An arginine stands at the edge of a largely hydrophobic, helical surface on our target, an RxLR effector protein from Phytophthora parasitica. It offers a binder both a charged tip and a long hydrocarbon stem.

The target sequence: MRIKSWVKAKKTDDYVLTKLKLNELSDIALMEHAKFKIFEQFKIAGWLKEQATTTKAWKDLGLDRLSVAEVLEAAAFSTYVQYVLALNEKAKKIDFHNWKTLLGGGSETEFLVKVTTLVRKGRGITDLKLMVGSGSRSLEQEHNSIESPFVT

The starting design, a 69-residue minibinder: NKEEEKEKKIKSMFKIVRKIMKGLRKLDEAEESGGGSEEEIEAIEELIRELMEQLEELLEELEEFLEEQ

Predicted complex (target, then binder):
């Protein structure tokens, strides 16, 4: 499968977009293109291989500059959701400690989005517990700084 | 007015998420060395499920609100 070989060879985003003939599309045309899902799968596979945190994926996708309402409408949101679900599935398996750390943390906005994502996808209490280690303490302790997660 | 309604919904979602996280922490404590009763654990789980339903409802309302703009 080409995605696995691109990840193994550490191909850049630009290389992959060019091979898919997506490299000169506007953001709207790119996200509506049939092959955009292949690019998303490449990003997710790369993040899984490097064991990227959900916060790294959030920043890579530019979501850290958006409000909650803007995130919910962003096309890149779908890619983030897919990564959160992939990590959630991995965290249920043998390599539990490492994968759970990758799900936790982040701004209050990112955390709200992660929790609502799992709830919306029909995930239960067990799945949410995998996400809440150090993150849940941060959220409780940051009650006084409600705005601080919103960085431009 | 519409901006105030949007902000209210978002603030409510944050409050619910914080309650869910607090509930999950209490559940973890009750299940571990605390030896919480089955009744206590069930009650905490029920509370968390109610909060999860509320969160989903708020998310749907927010999404509908955003689509109408």
């Amino acid at each position: 499968m080409r995605i696995k070989s691109w990840v193994k060879a550490k191909k850049t985003d630009d290389y992959v977009l060019t091979k898919l003939k997506l490299n000169e599309l506007s953001d709207i045309a790119l996200m509506e293109h049939a092959k955009f899902k292949i690019f998303e799968q490449f990003k997710i596979a790369g993040w899984l291989k490097e064991q990227a945190t959900t916060t790294k994926a959030w920043k890579d996708l530019g979501l850290d500059r958006l409000s909650v309402a803007e995130v919910l409408e962003a096309a890149a949101f779908s890619t983030y959701v897919q990564y959160v679900l992939a990590l959630n599935e991995k965290a249920k398996k043998i390599d539990f400690h490492n994968w759970k750390t990758l799900l936790g943390g982040g701004s209050e906005t990112e955390f709200l989005v992660k929790v609502t994502t799992l709830v919306r996808k029909g995930r239960g209490i067990t799945d949410l517990k995998l996400m809440v280690g150090s993150g849940s303490r941060s959220l409780e302790q940051e009650h006084n700084s409600i705005e601080s997660p919103f960085v431009t | 007015n519409k901006e105030e309604e949007k902000e209210k919904k978002i603030k409510s979602m944050f409050k619910i998420v914080r309650k869910i996280m607090k509930g999950l922490r209490k559940l973890d404590e009750a299940e571990e060395s605390g030896g919480g009763s089955e009744e206590e654990i069930e009650a905490i789980e029920e509370l968390i499920r109610e909060l999860m339903e509320q969160l989903e409802e708020l998310l749907e309302e927010l999404e509908e609100f955003l689509e109408e703009q």

The binder meets the target with two helices, the first lying against Phe111, Leu112 and Val132, the second against Leu72, Val119, Ile125 and that arginine, Arg120. All structures and effects here are computed predictions and may not reflect real binding. Each candidate carries substitutions in the template, the best binder so far.

We begin with Arg18 to Tyr, in the first helix, where the arginine forms a salt bridge with the target's Glu108. The predicted effect is inconsequential. The tyrosine rests on the target's Phe150, and binder Lys6 reaches Ala69, so new packing may offset the lost bridge.

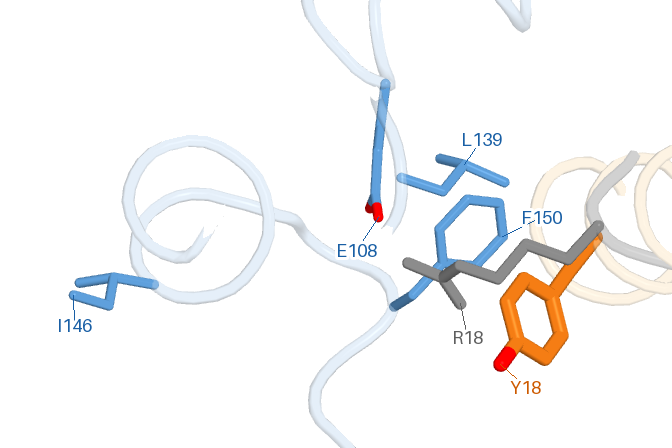
Arg18 to Tyr near Glu108 and Phe150, with the old side chain gray, the new one orange and target residues blue. In every panel, a dashed line is a polar contact in that particular model; the text counts only contacts that most of the models share.

In the second helix, Arg49 packs against the target's Ile125. Following Arg49 to Asn, the binder is expected to bind about as tightly as the template. Asparagine only grazes Ile125, which binder Glu45 and Ile48 presumably still cover.

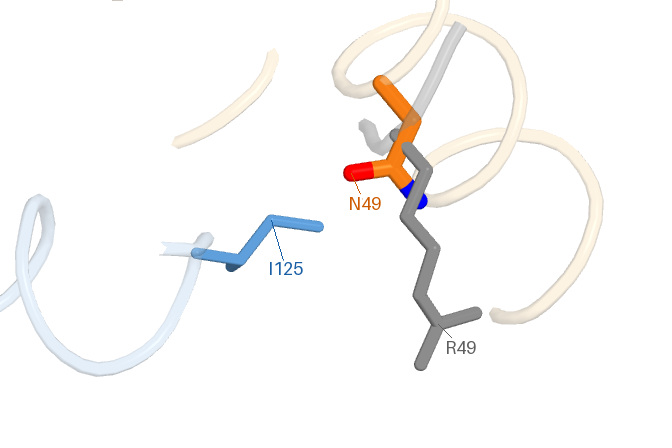
Arg49 to Asn beside the target's Ile125.

Next come Phe14 to Pro and Glu56 to Ile together. Phe14 lies against the target's Val68, Glu108, Thr109 and Leu112, while Glu56 brushes Val119 and Arg120. Predicted binding is worse, and no reliable arrangement of the complex emerges. Proline removes a well-packed ring and disrupts helical hydrogen bonding, making it the likelier cause, though the pair cannot be separated.

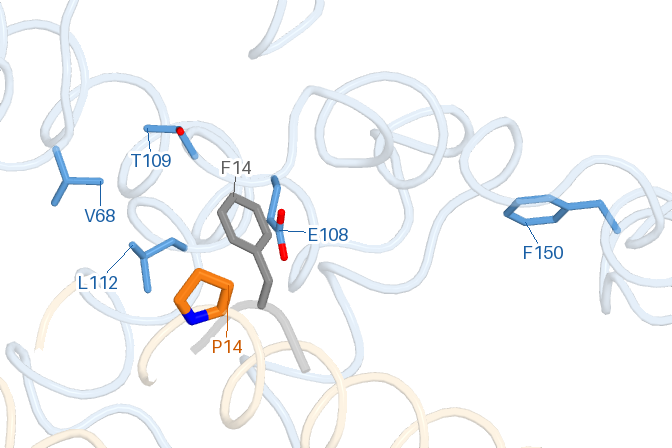
Phe14 to Pro among the target's Val68, Glu108, Thr109 and Leu112.

Met21 touches the target's Phe111 and Val132, and here we try Met21 to Leu. The substitution is computed to matter little. Leucine loses Val132 but keeps Phe111, apparently enough for this hydrophobic spot.

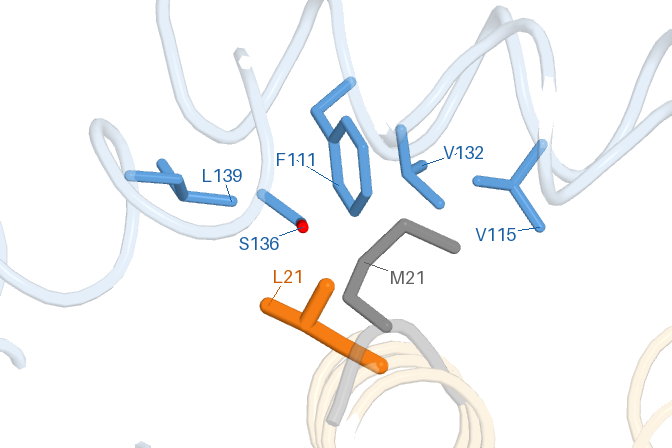
Met21 to Leu near the target's Phe111 and Val132.

Consider Asp28 to Met, in the first helix, with Glu60 to Asp, in the second. Neither original residue holds a steady target contact. This candidate is expected to bind more tightly, and it becomes the template. Met28 packs against the target's Lys129 and Val132, and Asp60 forms a salt bridge with Arg120. Either could help, the first by burying hydrophobic surface and the second by pairing charges.

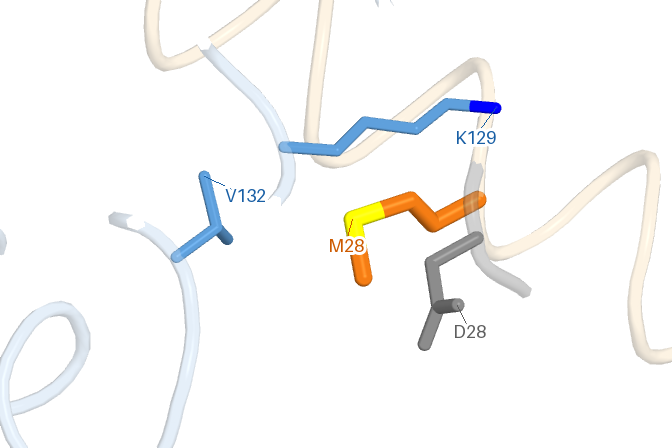
Asp28 to Met beside the target's Lys129 and Val132.

Glu45 to Ala and Asp60 to Asn alter residues that meet the target's Ile125 and Arg120, respectively. Predicted binding is essentially unaffected. Alanine scarcely reaches Ile125 and binder Leu66 leaves Leu72, but asparagine hydrogen-bonds to Arg120. A charge at position 60 therefore seems optional.

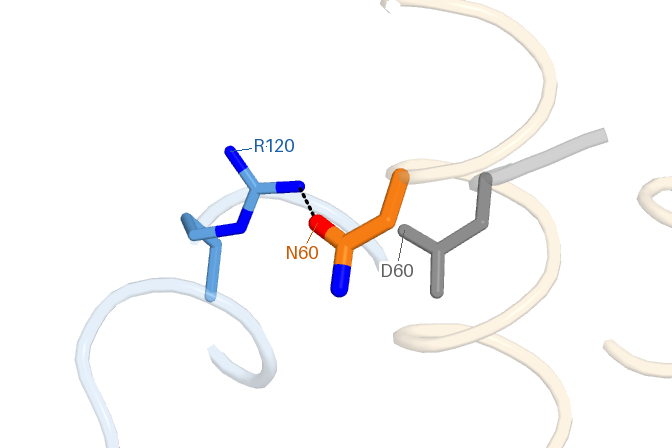
Asp60 to Asn beside the target's Arg120.

Lys22 to Arg changes a first-helix residue with no lasting target contact. The prediction is neutral. Arginine reaches the target's Phe150, but this peripheral contact seems to add little.

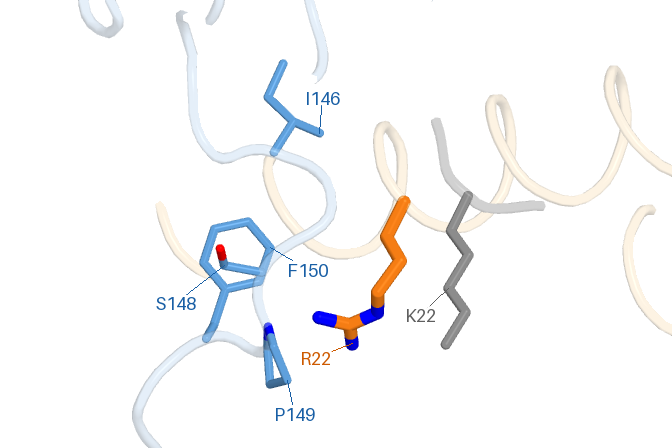
Lys22 to Arg near the target's Ile146, Ser148, Pro149 and Phe150.

Near the end of the second helix, Leu66 packs on the target's Ala69, Leu72 and Glu73. After Leu66 to Met, the binder should hold about as tightly, according to the prediction. Methionine keeps Leu72 and Glu73, so one hydrophobic side chain probably stands in for the other.

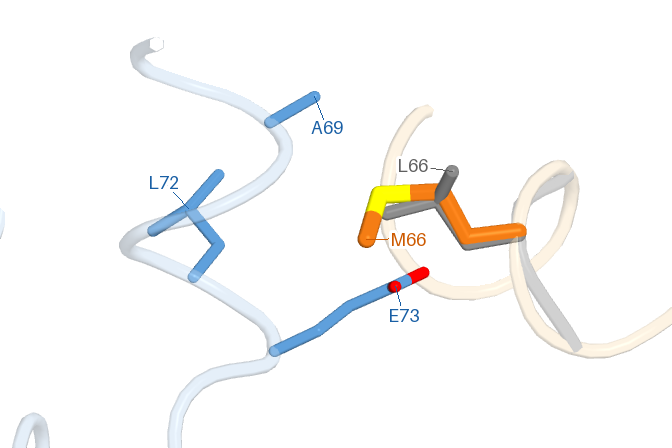
Leu66 to Met by the target's Ala69, Leu72 and Glu73, with the old binder overlaid on the new pose.

Lys8, early in the first helix, has no stable contact with the target. Under Lys8 to Arg, modelled binding is much the same. Arginine also stays clear of the target and preserves the charge, and binder Leu66 slips off Glu73 at no evident cost.

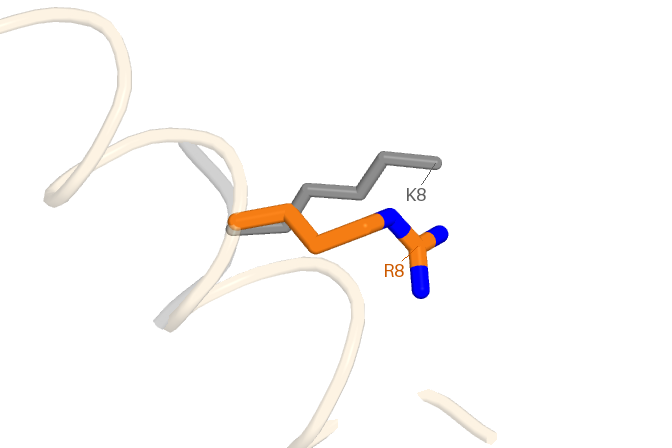
Lys8 to Arg, with no target residue close enough to draw.

We return to the residue beside the target's Ile125 with Glu45 to Gln. The computed effect is negligible. Glutamine still packs there, although binder Leu59 loses Leu72 and Leu66 loses Ala69. As alanine also suggested, this position seems not to need its charge.

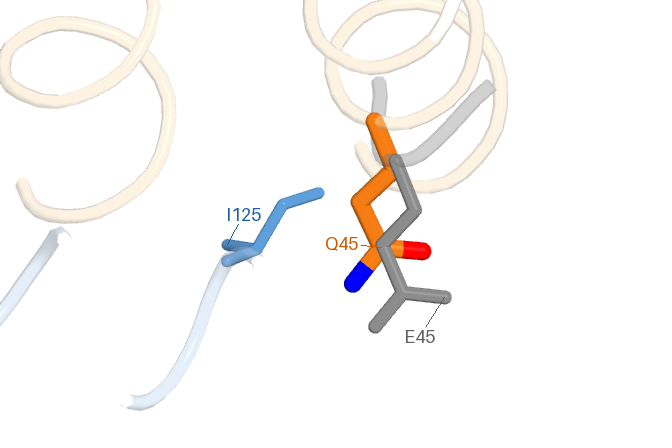
Glu45 to Gln beside the target's Ile125.

In the current template, Glu56 makes a salt bridge with the target's Arg120. Following Glu56 to Leu, tighter binding is predicted, and we carry the substitution forward. Leucine packs against both Val119 and Arg120. Covering the valine and the arginine's stem is plausibly worth more than an exposed charge pair, which also adds to the suspicion that proline spoiled the earlier Ile56 candidate.

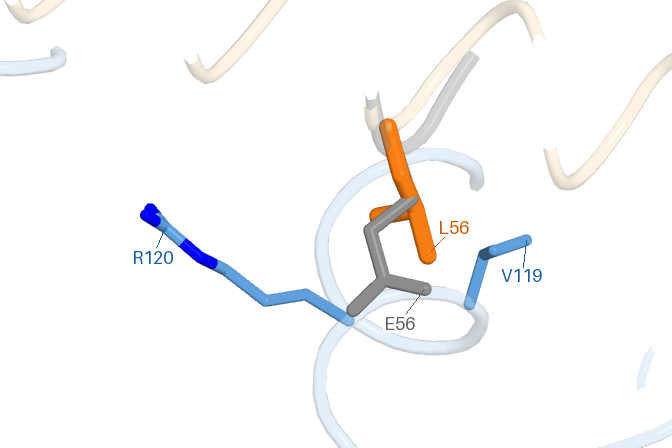
Glu56 to Leu against the target's Val119 and Arg120.

Lys26 to Arg involves another first-helix residue without a steady partner on the target. Predicted binding is about unchanged. Arginine finds no partner either, so the interface probably feels little difference.

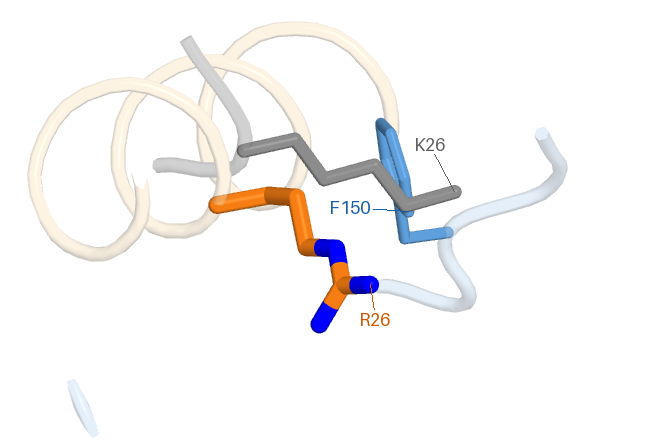
Lys26 to Arg, with the target's Phe150 nearby.

Leu59 lies against the target's Leu72, Thr116 and Arg120, and the next candidate is Leu59 to Asp. The predicted effect is inconsequential. Aspartate keeps Thr116 and forms a salt bridge with Arg120, while both it and binder Leu62 lose Leu72. The charge pair may compensate for the lost packing.

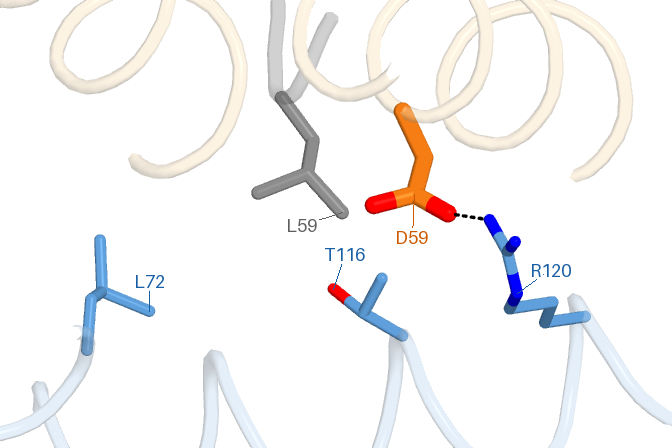
Leu59 to Asp among the target's Leu72, Thr116 and Arg120.

Late in the first helix, Glu31 forms a salt bridge with the target's Lys129. With Glu31 to Met, the binder is expected to bind less tightly. Methionine hardly touches the lysine, so the bridge is probably lost with nothing to replace it, in contrast to the exchanges at positions 18, 56 and 59.

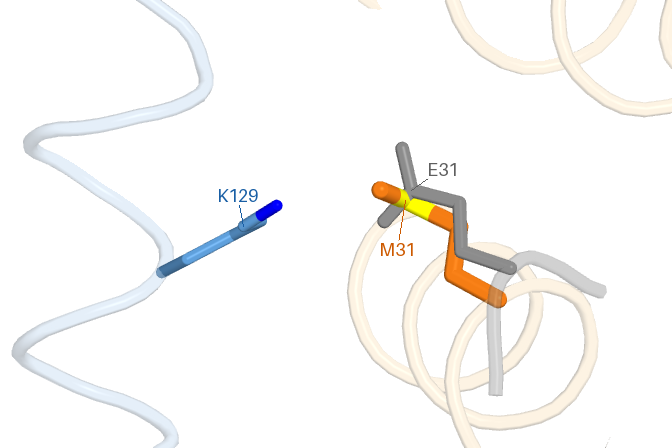
Glu31 to Met beside the target's Lys129.

Glu63 to Gln takes the charge from a residue that bridges to the target's Arg120. Modelled binding is largely unaffected. Glutamine makes only glancing contact, so this bridge appears dispensable, perhaps because other binder residues already engage the arginine.

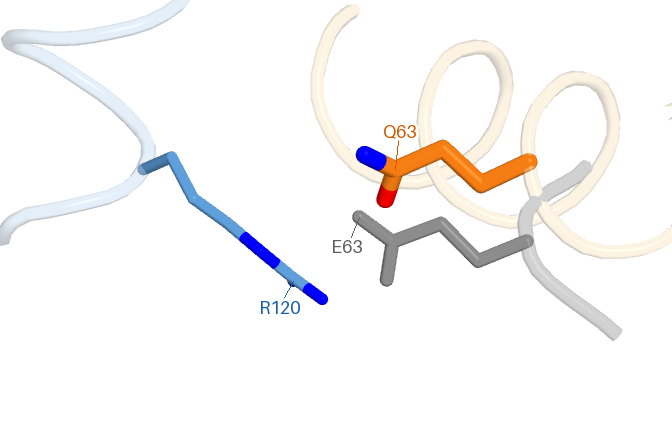
Glu63 to Gln beside the target's Arg120.

Now take Leu59 to Tyr, again replacing the leucine that meets the target's Leu72, Thr116 and Arg120. The prediction is beneficial, and this candidate becomes the template. Tyrosine keeps the same partners, and its broad ring may cover them more fully than leucine or aspartate can. Elsewhere, binder Met21 gains Met131, Arg25 packs and forms a salt bridge with Glu140, and Glu63 loses its bridge to Arg120, so the gain may not be wholly local.

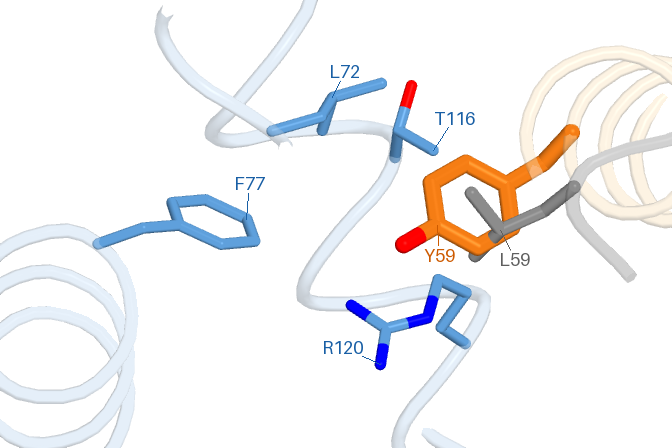
Leu59 to Tyr among the target's Leu72, Phe77, Thr116 and Arg120.

Leu55 to Lys comes paired with Tyr59 to Phe. Leu55 packs on the target's Thr116 and Val119, and Tyr59 on Leu72, Thr116 and Arg120. Far weaker binding is predicted, with no trustworthy placement of the binder. Forcing a charge against a hydrophobic patch near Arg120 seems more damaging than removing a hydroxyl, but neither substitution is tested alone.

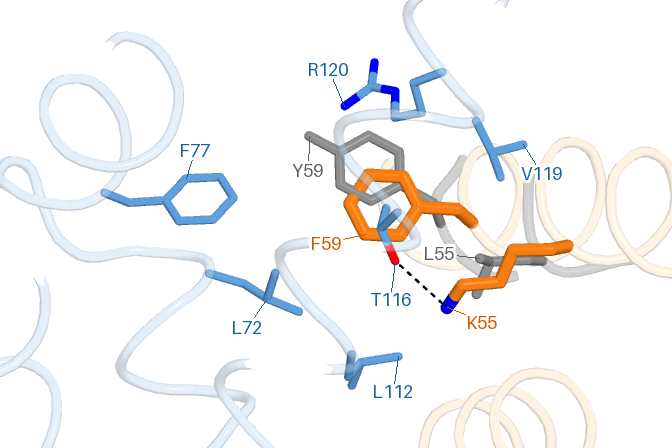
Leu55 to Lys and Tyr59 to Phe near the target's Leu72, Thr116, Val119 and Arg120.

Another pair is Leu56 to Tyr, where leucine meets the target's Val119 and Arg120, and Leu62 to Glu, where it meets Leu72. Computed binding is far worse. Tyr56 keeps its partners, but Glu62 has no steady contact. Binder Tyr59 also leaves Leu72 and Met21 leaves Met131, while Ile10 gains Ala69. A charge beside Leu72 or crowding by the new ring could be responsible. Uncovering Leu72 is not a full explanation, since the Asp59 candidate tolerated something similar.

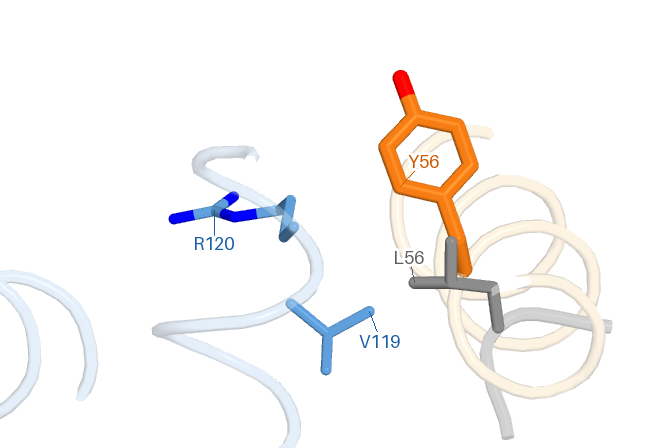
Leu56 to Tyr beside the target's Val119 and Arg120.

Met28 to Ser and Leu55 to Val shorten side chains that touch, respectively, the target's Lys129 and Val132, and its Thr116 and Val119. The predicted effect is detrimental. Serine has no lasting contact and valine keeps only Val119. Binder Met21 trades Met131 for Leu139, and Glu63 regains its bridge to Arg120. Reduced packing is the likely cause, though we cannot apportion it between the two sites.

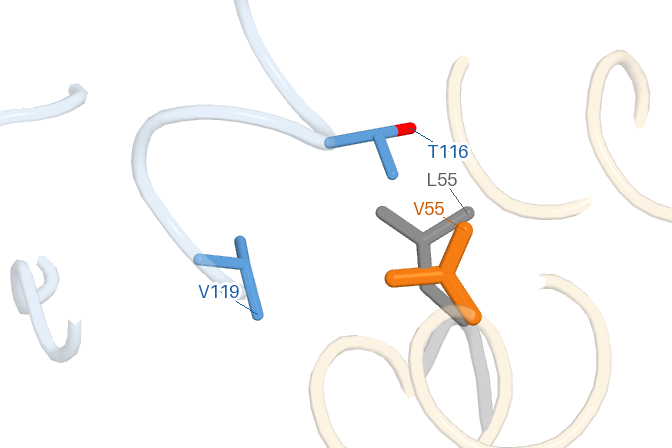
Leu55 to Val beside the target's Thr116 and Val119.

The best design overall is thus the Tyr59 template, carrying Asp28 to Met, Glu56 to Leu, Leu59 to Tyr and Glu60 to Asp. It is predicted to bind far better than the starting design, with a confidently modelled interface, although Asp60 no longer shows a steady contact.

Its sequence: NKEEEKEKKIKSMFKIVRKIMKGLRKLMEAEESGGGSEEEIEAIEELIRELMEQLLELYDELEEFLEEQ

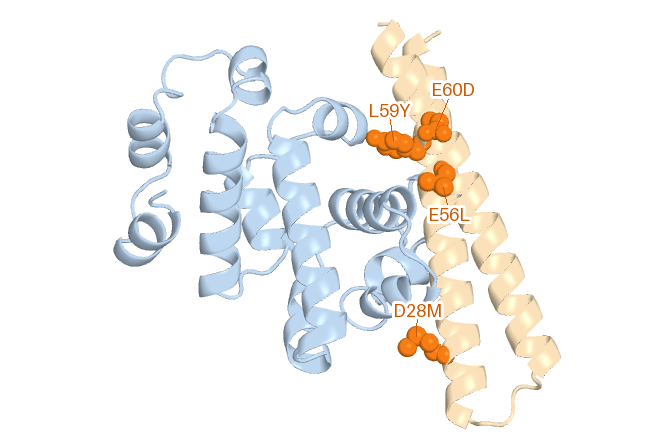
The final complex, with the target pale blue, the binder pale orange and the side chains that differ from the start as orange spheres.

For this target, the predictions favor broad hydrophobic coverage from both helices. On the first, binder Phe14, Val17, Met21, Leu24 and Met28 cover the surface from the target's Val68 and Leu112 to Val132. On the second, Met52, Leu55, Leu56, Tyr59, Leu62 and Leu66 run from Leu128 and Val119 to Leu72. The clearest single gains are leucine at 56 and tyrosine at 59, both packing against Arg120, whereas individual salt bridges to that arginine appear expendable. The charge most clearly worth keeping is binder Glu31, opposite Lys129.

Positions 8, 18, 22, 26, 45, 49 and 63 tolerate the substitutions tried, and 21 and 66 accept leucine or methionine. On the evidence of paired substitutions only, the predictions argue against proline at 14, charges at 55 or 62, and shorter side chains at 28 and 55.